Designing a minibinder against a Mycoplasma todarodis DJ-1/PfpI protein

The target was the DJ-1/PfpI domain-containing protein from Mycoplasma todarodis: MNVGGDMKNIAILVADGFEDTELIGAIDFWTREEIDFDLISIHNKKEVKGSYFAKIDTIPIDGINFDNYEHLFIPGGKSGVHFQNFNRTTEIILDFYNKNKGVFAICAAPLLLHQANILKDKTFTCWPGLNLPKSTNSECEISGNVITGRDYLSTISFAKEVSKYIKK

The starting design was a 75-residue minibinder: SMTEAEIREALAHPRGQLRRLDREEARLRRARGRSGGLRRARIDRQLDDVDWLRIMVRNRYRMLEAALAAKLRAQ

The two are predicted to dock like this:
């Protein structure tokens, strides 16, 4: 229950190919924790499809003012390629990070944080297949305002740490 | 932003990853040729993962090369 007056808790960036467990599991947990969020399509669409079968309603990114959000979350999955090709991904990550807002990423998505150069002096985890230097193999790492999760099996552990971070 | 030295160090990692992915693809294709049914379907999903990861690693490599080129032009 972190409503912060005129701020929403989490801006969640989504693209086609998101990891179904990571997105749905996290938002289910956060909904039960009374943490609010918006699902924002980088494709500028009202719906995106997961890697397997999920279809979710989204807000087109063109209608979003990111100053209205306290934190950023990027789920993993094959959507990572879409985030790499999207010209505002790094800009949005850096906007939240440089304002000392929470930046949360799981599975393949920590690569996007690495590419933005915000993991240089942080403890982080990621999908082991990325083989990023200095990555741990922990289910979740908390390093200041950055929280990273390992893979889809770590979804609930990751979501719990994010909830603790938001509610403190 | 990254220094030239940091970019050069970082470039070694995607190069090694791409070679590893090529070897993994070759291994999976050989196993696929001996497989059918559910095992072949599993191998096809693994090959899709290799293809997807190769794209992400190539994108990272191109971003680092562009950053290095920009640093060298500034000198």
């Amino acid at each position: 229950m972190n409503v912060g007056g005129d701020m929403k808790n989490i801006a969640i960036l989504v693209a086609d190919g998101f990891e179904d467990t990571e997105l749905i599991g996290a938002i289910d947990f956060w909904t039960r924790e009374e943490i609010d969020f918006d699902l924002i399509s980088i494709h500028n669409k009202k719906e995106v499809k997961g890697s397997y079968f999920a279809k979710i309603d989204t807000i087109p990114i063109d209608g979003i003012n990111f100053d209205n959000y306290e934190h950023l979350f990027i789920p993993g999955g094959k959507s990572g390629v879409h985030f790499q090709n999207f010209n505002r991904t790094t800009e949005i990550i850096l906007d939240f990070y440089n304002k000392n807002k929470g930046v949360f990423a799981i599975c393949a998505a920590p690569l996007l944080l690495h590419q933005a150069n915000i993991l240089k002096d942080k403890t982080f985890t990621c999908w082991p297949g990325l083989n990023l230097p200095k990555s741990t193999n922990s289910e979740c790492e908390i390093s200041g305002n950055v929280i990273t999760g390992r893979d889809y099996l770590s979804t609930i552990s990751f979501a719990k740490e994010v909830s603790k971070y938001i509610k403190k | 932003s990254m220094t030239e030295a940091e970019i050069r160090e970082a470039l070694a990692h995607p190069r090694g990853q791409l070679r590893r992915l090529d070897r993994e693809e070759a291994r999976l294709r050989r196993a696929r040729g001996r497989s059918g049914g559910l095992r072949r379907a599993r191998i096809d999903r693994q090959l899709d993962d290799v293809d997807w990861l190769r794209i992400m690693v190539r994108n990272r490599y191109r971003m680092l090369e562009a950053a290095l080129a920009a640093k060298l032009r500034a000198q």

The site combined helical surface on the target, including Lys78, Val81, Gln84, Leu111 and Gln115, with loops bearing Asn117, Lys120 and the stretch from Trp127 to Pro133. The binder's second helix lay across the helical surface and Trp127, while its first helix and N-terminal loop met the target's loops. All structures were modelled, and calculation rather than experiment decided whether a change strengthened binding, weakened it or left it alone. Each trial was compared with the parent sequence, the best design up to that point, and every change refers to the binder.

Trial 1 made S1Q+N59T+M63N, and predicted affinity decreased sharply. In the parent sequence, Asn59 hydrogen-bonded to target Gln84, Met63 rested against target Gln115, and Ser1 only grazed target Asn117. The variant could not be placed reliably on the target. Threonine and asparagine may have been too short to maintain the second helix's contacts, but the three changes were not tested separately.

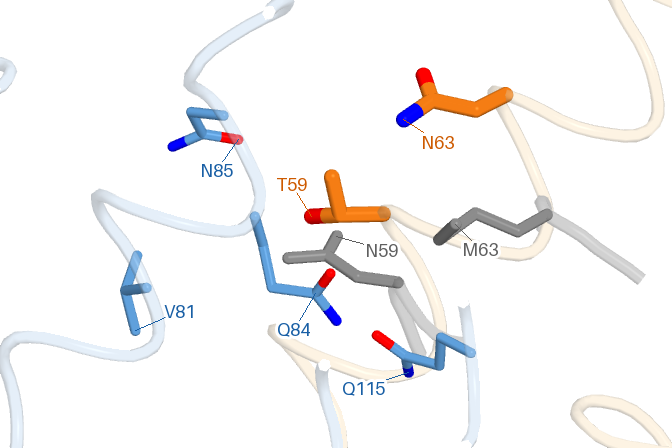
N59T and M63N are shown near target Val81, Gln84, Asn85 and Gln115, with old side chains in gray, new ones in orange and target residues in blue. Throughout, dashed lines are the polar contacts of just the one model drawn; the description keeps to bonds found in a majority of the models.

In trial 2, Q17K alone was predicted to be severely damaging. Gln17, on the binder's first helix, had formed a hydrogen bond with the backbone of target Leu130, and with lysine there was no dependable model of the complex. Lysine can also donate hydrogen bonds, so its extra length or positive charge was perhaps what suited this loop poorly.

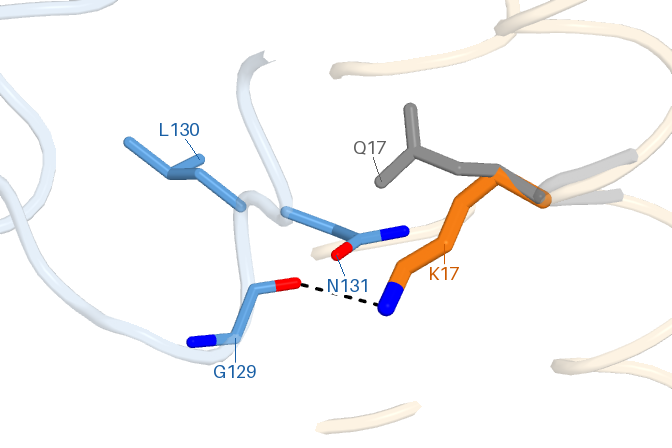
Q17K is shown beside target Gly129, Leu130 and Asn131.

Trial 3 combined Q17F+W52Q+M56H and brought a large decrease in predicted affinity. Binder Trp52 had sat against target Lys78, Ala108 and Trp127, with a hydrogen bond to the Lys78 backbone. One turn along the second helix, Met56 had nestled among target Gly80, Val81, Gln84 and Leu111. No convincing bound arrangement emerged. Making both residues more polar plausibly weakened this packing, and phenylalanine could not supply the side-chain hydrogen bond at position 17.

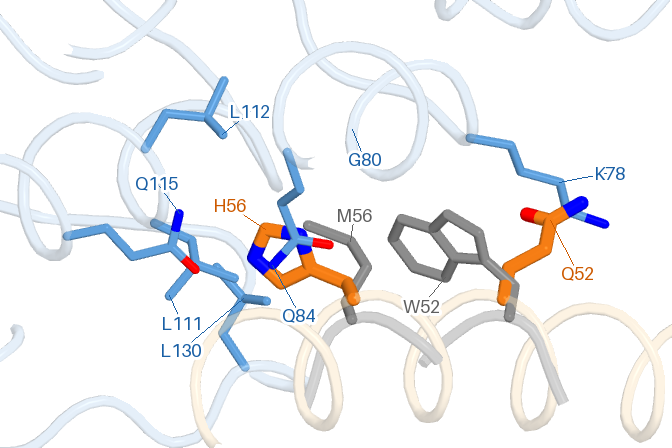
M56H and W52Q, laid onto the earlier design's pose, are shown with target residues including Lys78, Gly80, Gln84 and Leu111.

Predicted affinity also fell steeply in trial 4, with Q17I+I55T+M56Q. Besides altering the contacts at positions 17 and 56, this variant replaced binder Ile55, which had leaned on target Val81. Its position on the target was uncertain. Threonine and glutamine carry polar groups that are costly to bury against valine and leucine, a likely contribution, although the change at position 17 may have mattered too.

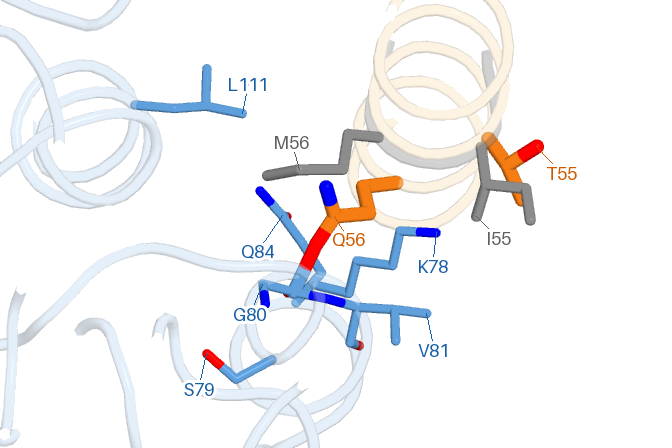
M56Q and I55T are shown with target Lys78, Ser79, Gly80, Val81, Gln84 and Leu111.

Trial 5 introduced R60K, which was predicted to be highly damaging. Binder Arg60 had made only glancing contact with target Gln84, Leu111, His114, Gln115 and Leu132, yet the lysine variant yielded no trustworthy complex. Those light contacts did not explain so large an effect. Lysine preserves arginine's charge but lacks its broad, flat guanidinium group, so charge alone was apparently insufficient here.

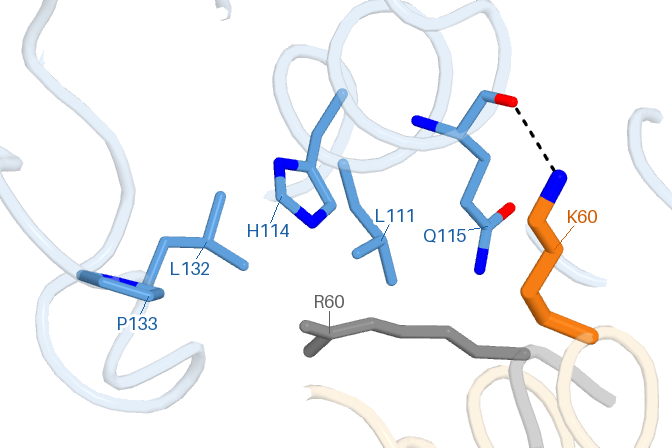
R60K is shown among target Leu111, His114, Gln115, Leu132 and Pro133.

With A10N in trial 6, predicted affinity increased. Ala10, on the binder's first helix, had no consistent contact with the target, whereas Asn10 just reached target His114. Elsewhere, binder Arg60 gained a hydrogen bond to His114, and binder His13 lost one to the backbone of target Asn131. The benefit may therefore have been indirect, through a small shift in how the helices sat. A10N was carried forward into the parent sequence.

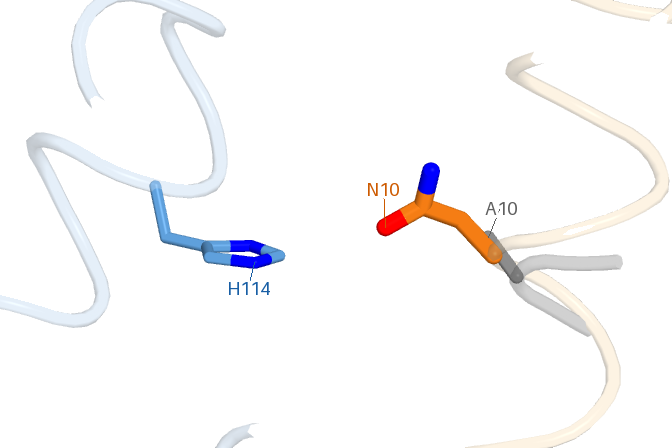
A10N is shown next to target His114.

Trial 7 paired M2S+E6Y, and predicted affinity dropped a long way. Binder Met2 had lain against target Asn117, and binder Glu6 had formed a salt bridge with target Lys120. Ser2 made no lasting contact, and Tyr6 merely brushed Asn117. Losing both the packing and the charge pair probably loosened this end of the interface.

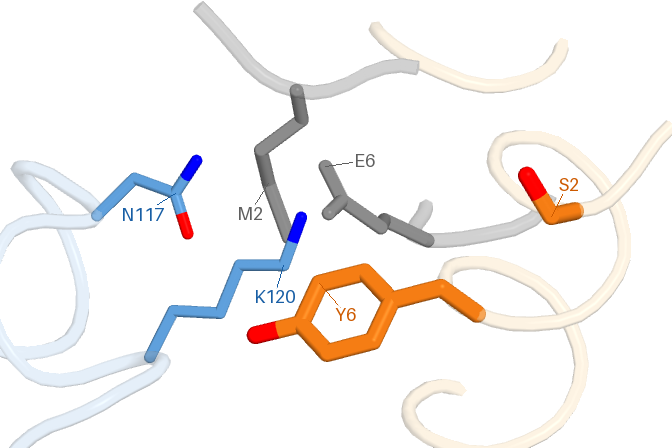
E6Y and M2S are shown with target Asn117 and Lys120.

In trial 8, E6G+N10S was predicted to be damaging. Neither new residue kept steady contact with the target, so the salt bridge to Lys120 and the light touch on His114 disappeared. Binder Met2 also came away from target Asn117. Glycine tends to destabilize helices, which could have added to the cost.

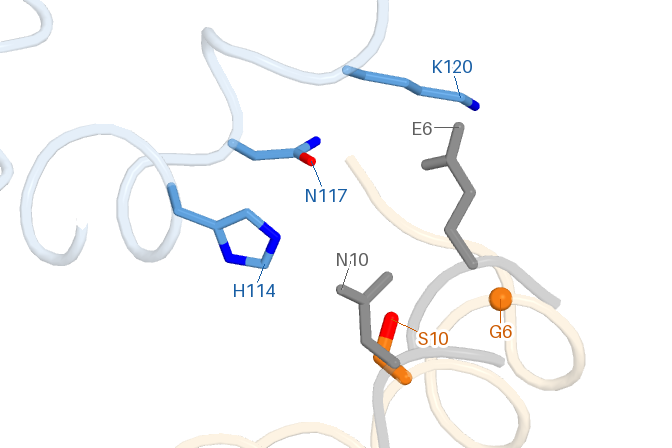
E6G and N10S are shown with target His114, Asn117 and Lys120.

Trial 9 made Q17E+R60Y, and predicted affinity increased greatly. Where binder Gln17 had bonded to the backbone of target Leu130, Glu17 lay against target Asn131 and hydrogen-bonded to it. Binder Tyr60 retained arginine's hydrogen bond to target His114 and its contact with Gln115, while adding packing against Leu111 and His114. An aromatic ring tipped with a hydroxyl seems well suited to this partly nonpolar, partly polar patch, though the gain cannot be assigned to either change alone. Both entered the parent sequence.

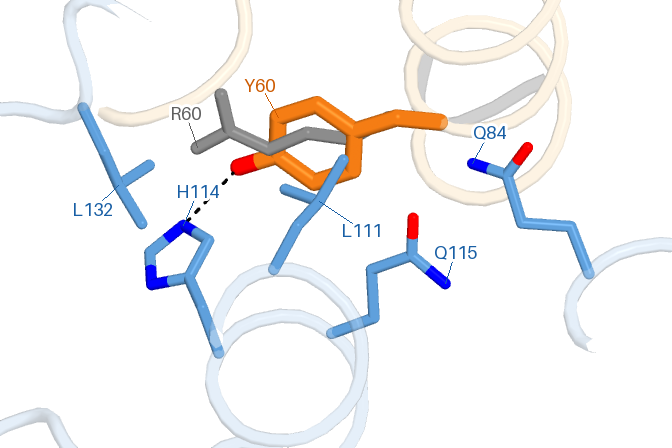
R60Y is shown among target Gln84, Leu111, His114, Gln115 and Leu132.

Trial 10, P14F+W52F+L53I, was predicted to be advantageous. Binder Pro14 had made no stable contact, but Phe14 settled against target Leu132 and Pro133. Binder Phe52 stayed on target Lys78 and Trp127, exchanging Ala108 for Gly77 and Val81. Binder Ile53 kept leucine's contact with Trp127 and also reached target Gly129 and Leu130. Among the unchanged binder residues, Asp48 gained a salt bridge to Lys78, Asp49 came against Trp127, and Glu6 gained packing on target Lys120 while losing a hydrogen bond to Asn117. Broader nonpolar coverage of the target loop is a reasonable explanation, and removing a proline may also have steadied the first helix. All three changes were kept.

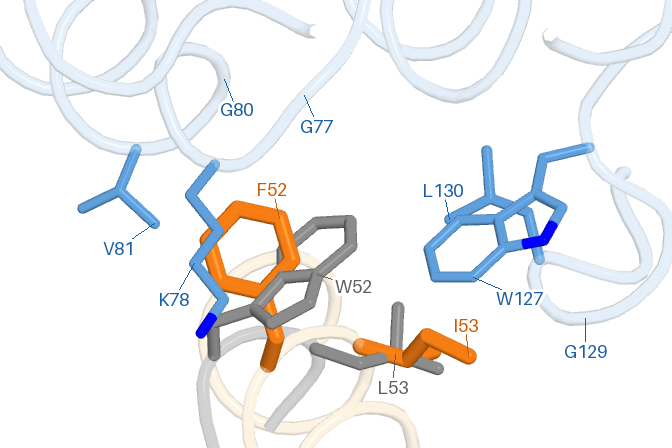
W52F and L53I are shown with target Gly77, Lys78, Gly80, Val81, Trp127, Gly129 and Leu130.

In trial 11, E6K+M56E+N59E caused a steep decrease in predicted affinity, and the binding mode could not be established. Lys6 put a positive charge where the binder had paired with target Lys120. Glu56 put a negative one where methionine had fitted against target Gly80, Gln84 and Leu111, and Glu59 replaced a neutral hydrogen-bond partner of Gln84. Charge repulsion and the cost of burying a carboxylate were both plausible causes.

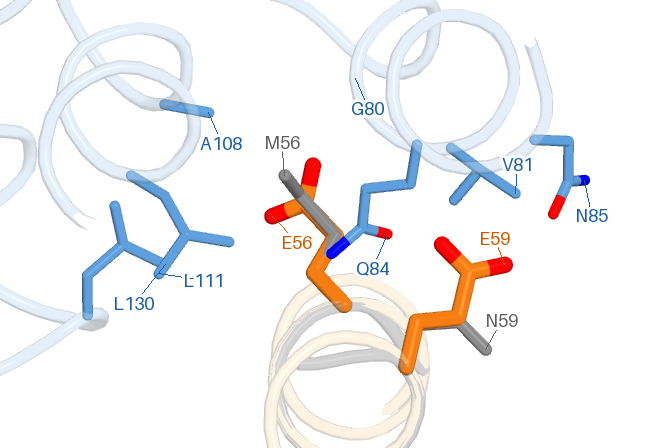
M56E and N59E, laid onto the earlier design's pose, are shown with target residues including Gly80, Val81, Gln84 and Leu111.

Trial 12 tested E6A+F52W+Y60M, and predicted affinity decreased. Binder Ala6 gave up the salt bridge to target Lys120. Binder Met60 still covered target Leu111, His114 and Gln115, but without tyrosine's hydrogen bonds to His114. The restored Trp52 reached target Ala108 in place of Val81. The lost polar interactions may account for the decline, which a new hydrogen bond from binder Asn10 to His114 did not prevent.

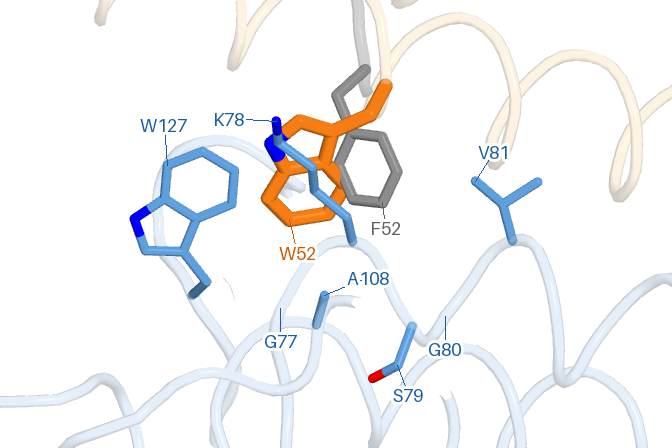
F52W is shown with target residues including Gly77, Lys78, Val81, Ala108 and Trp127.

In trial 13, M2F+D49P+Y60L was predicted to be damaging. Binder Phe2 kept the contact with target Asn117 and added His114, while binder Pro49 met target Trp127 as aspartate had. Binder Leu60 stayed against target Leu111 and Gln115 but lost both packing and hydrogen bonding to His114. That loss, or strain from a proline within the second helix, may have outweighed the new contacts.

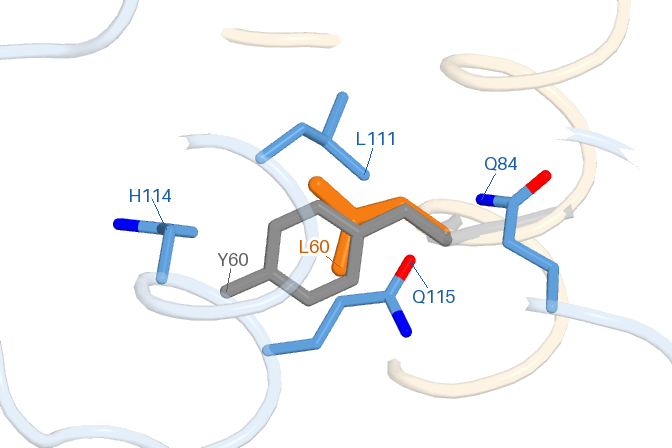
Y60L is shown with target Gln84, Leu111, His114 and Gln115.

Trial 14 made R20D, which was predicted to be tolerated, with essentially no change in affinity. Binder Arg20 had hydrogen-bonded to the backbone of target Gly129, and Asp20 had no persistent contact. That bond apparently contributed little, as is common when water can readily substitute. The parent sequence kept Arg20.

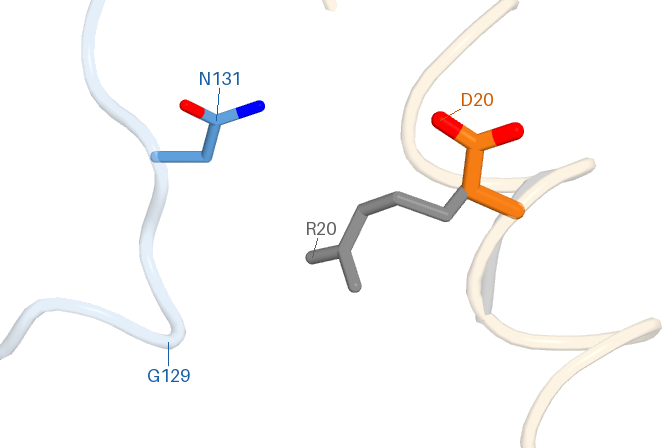
R20D is shown near target Gly129 and Asn131.

With E17I+F52N+M56Y in trial 15, predicted affinity decreased. Binder Ile17 lost the hydrogen bond to target Asn131. Binder Asn52 touched target Lys78 and bonded to its backbone, but no longer covered Gly77, Val81 or Trp127. Binder Tyr56 extended methionine's contacts to target Val81, Ala108 and Leu112, and bonded to the Ala108 backbone. A larger residue thus seemed to fit at position 56, but any benefit could not be separated from the losses at 17 and 52.

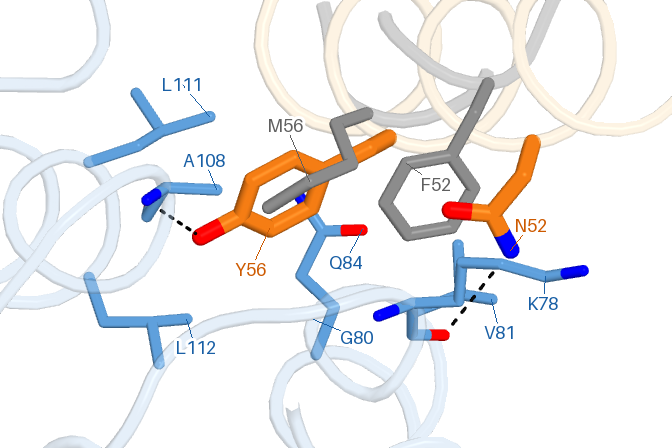
M56Y and F52N are shown with target Lys78, Gly80, Val81, Gln84, Ala108, Leu111 and Leu112.

The best design came from trial 10 and carried A10N+P14F+Q17E+W52F+L53I+R60Y. Its interface was modelled with confidence, and its predicted affinity was far above that of the starting design.

Its sequence was: SMTEAEIRENLAHFRGELRRLDREEARLRRARGRSGGLRRARIDRQLDDVDFIRIMVRNYYRMLEAALAAKLRAQ

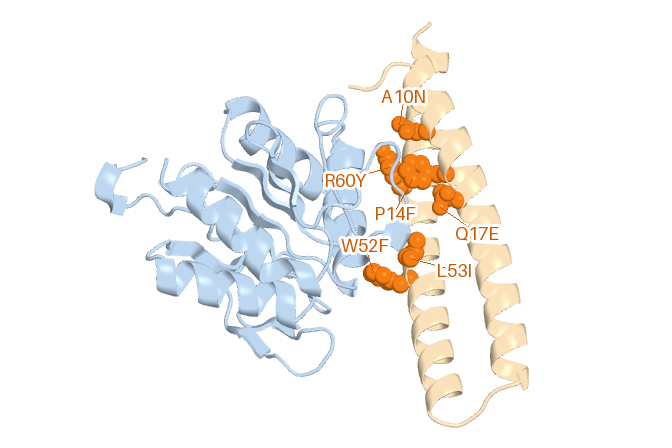
The whole final complex is shown with the target in pale blue, the binder in pale orange and the side chains that differ from the start as orange spheres.

For this target, the predictions favor a nonpolar core on the binder's second helix, with an aromatic residue at 52, isoleucines at 53 and 55, and methionine at 56, covering target Val81, Leu111 and Trp127. Beside it they favor Tyr60, which both packs against and hydrogen-bonds to target His114, with binder Asn59 and Met63 meeting target Gln84 and Gln115. On the first helix, the preferred set is Glu6 facing target Lys120, Asn10 near His114, Phe14 on Leu132 and Pro133, and Glu17 bonding to Asn131. Binder Met2 and Asp48 add contacts with target Asn117 and Lys78, respectively, while position 20 appears less demanding.

The predictions argue most directly against lysine at binder positions 17 and 60. Less certainly, because the changes came in groups, they also disfavor removing the acid at 6, shortening the side chains at 59 and 63, or placing polar residues such as asparagine, glutamine or glutamate at 52 and 56.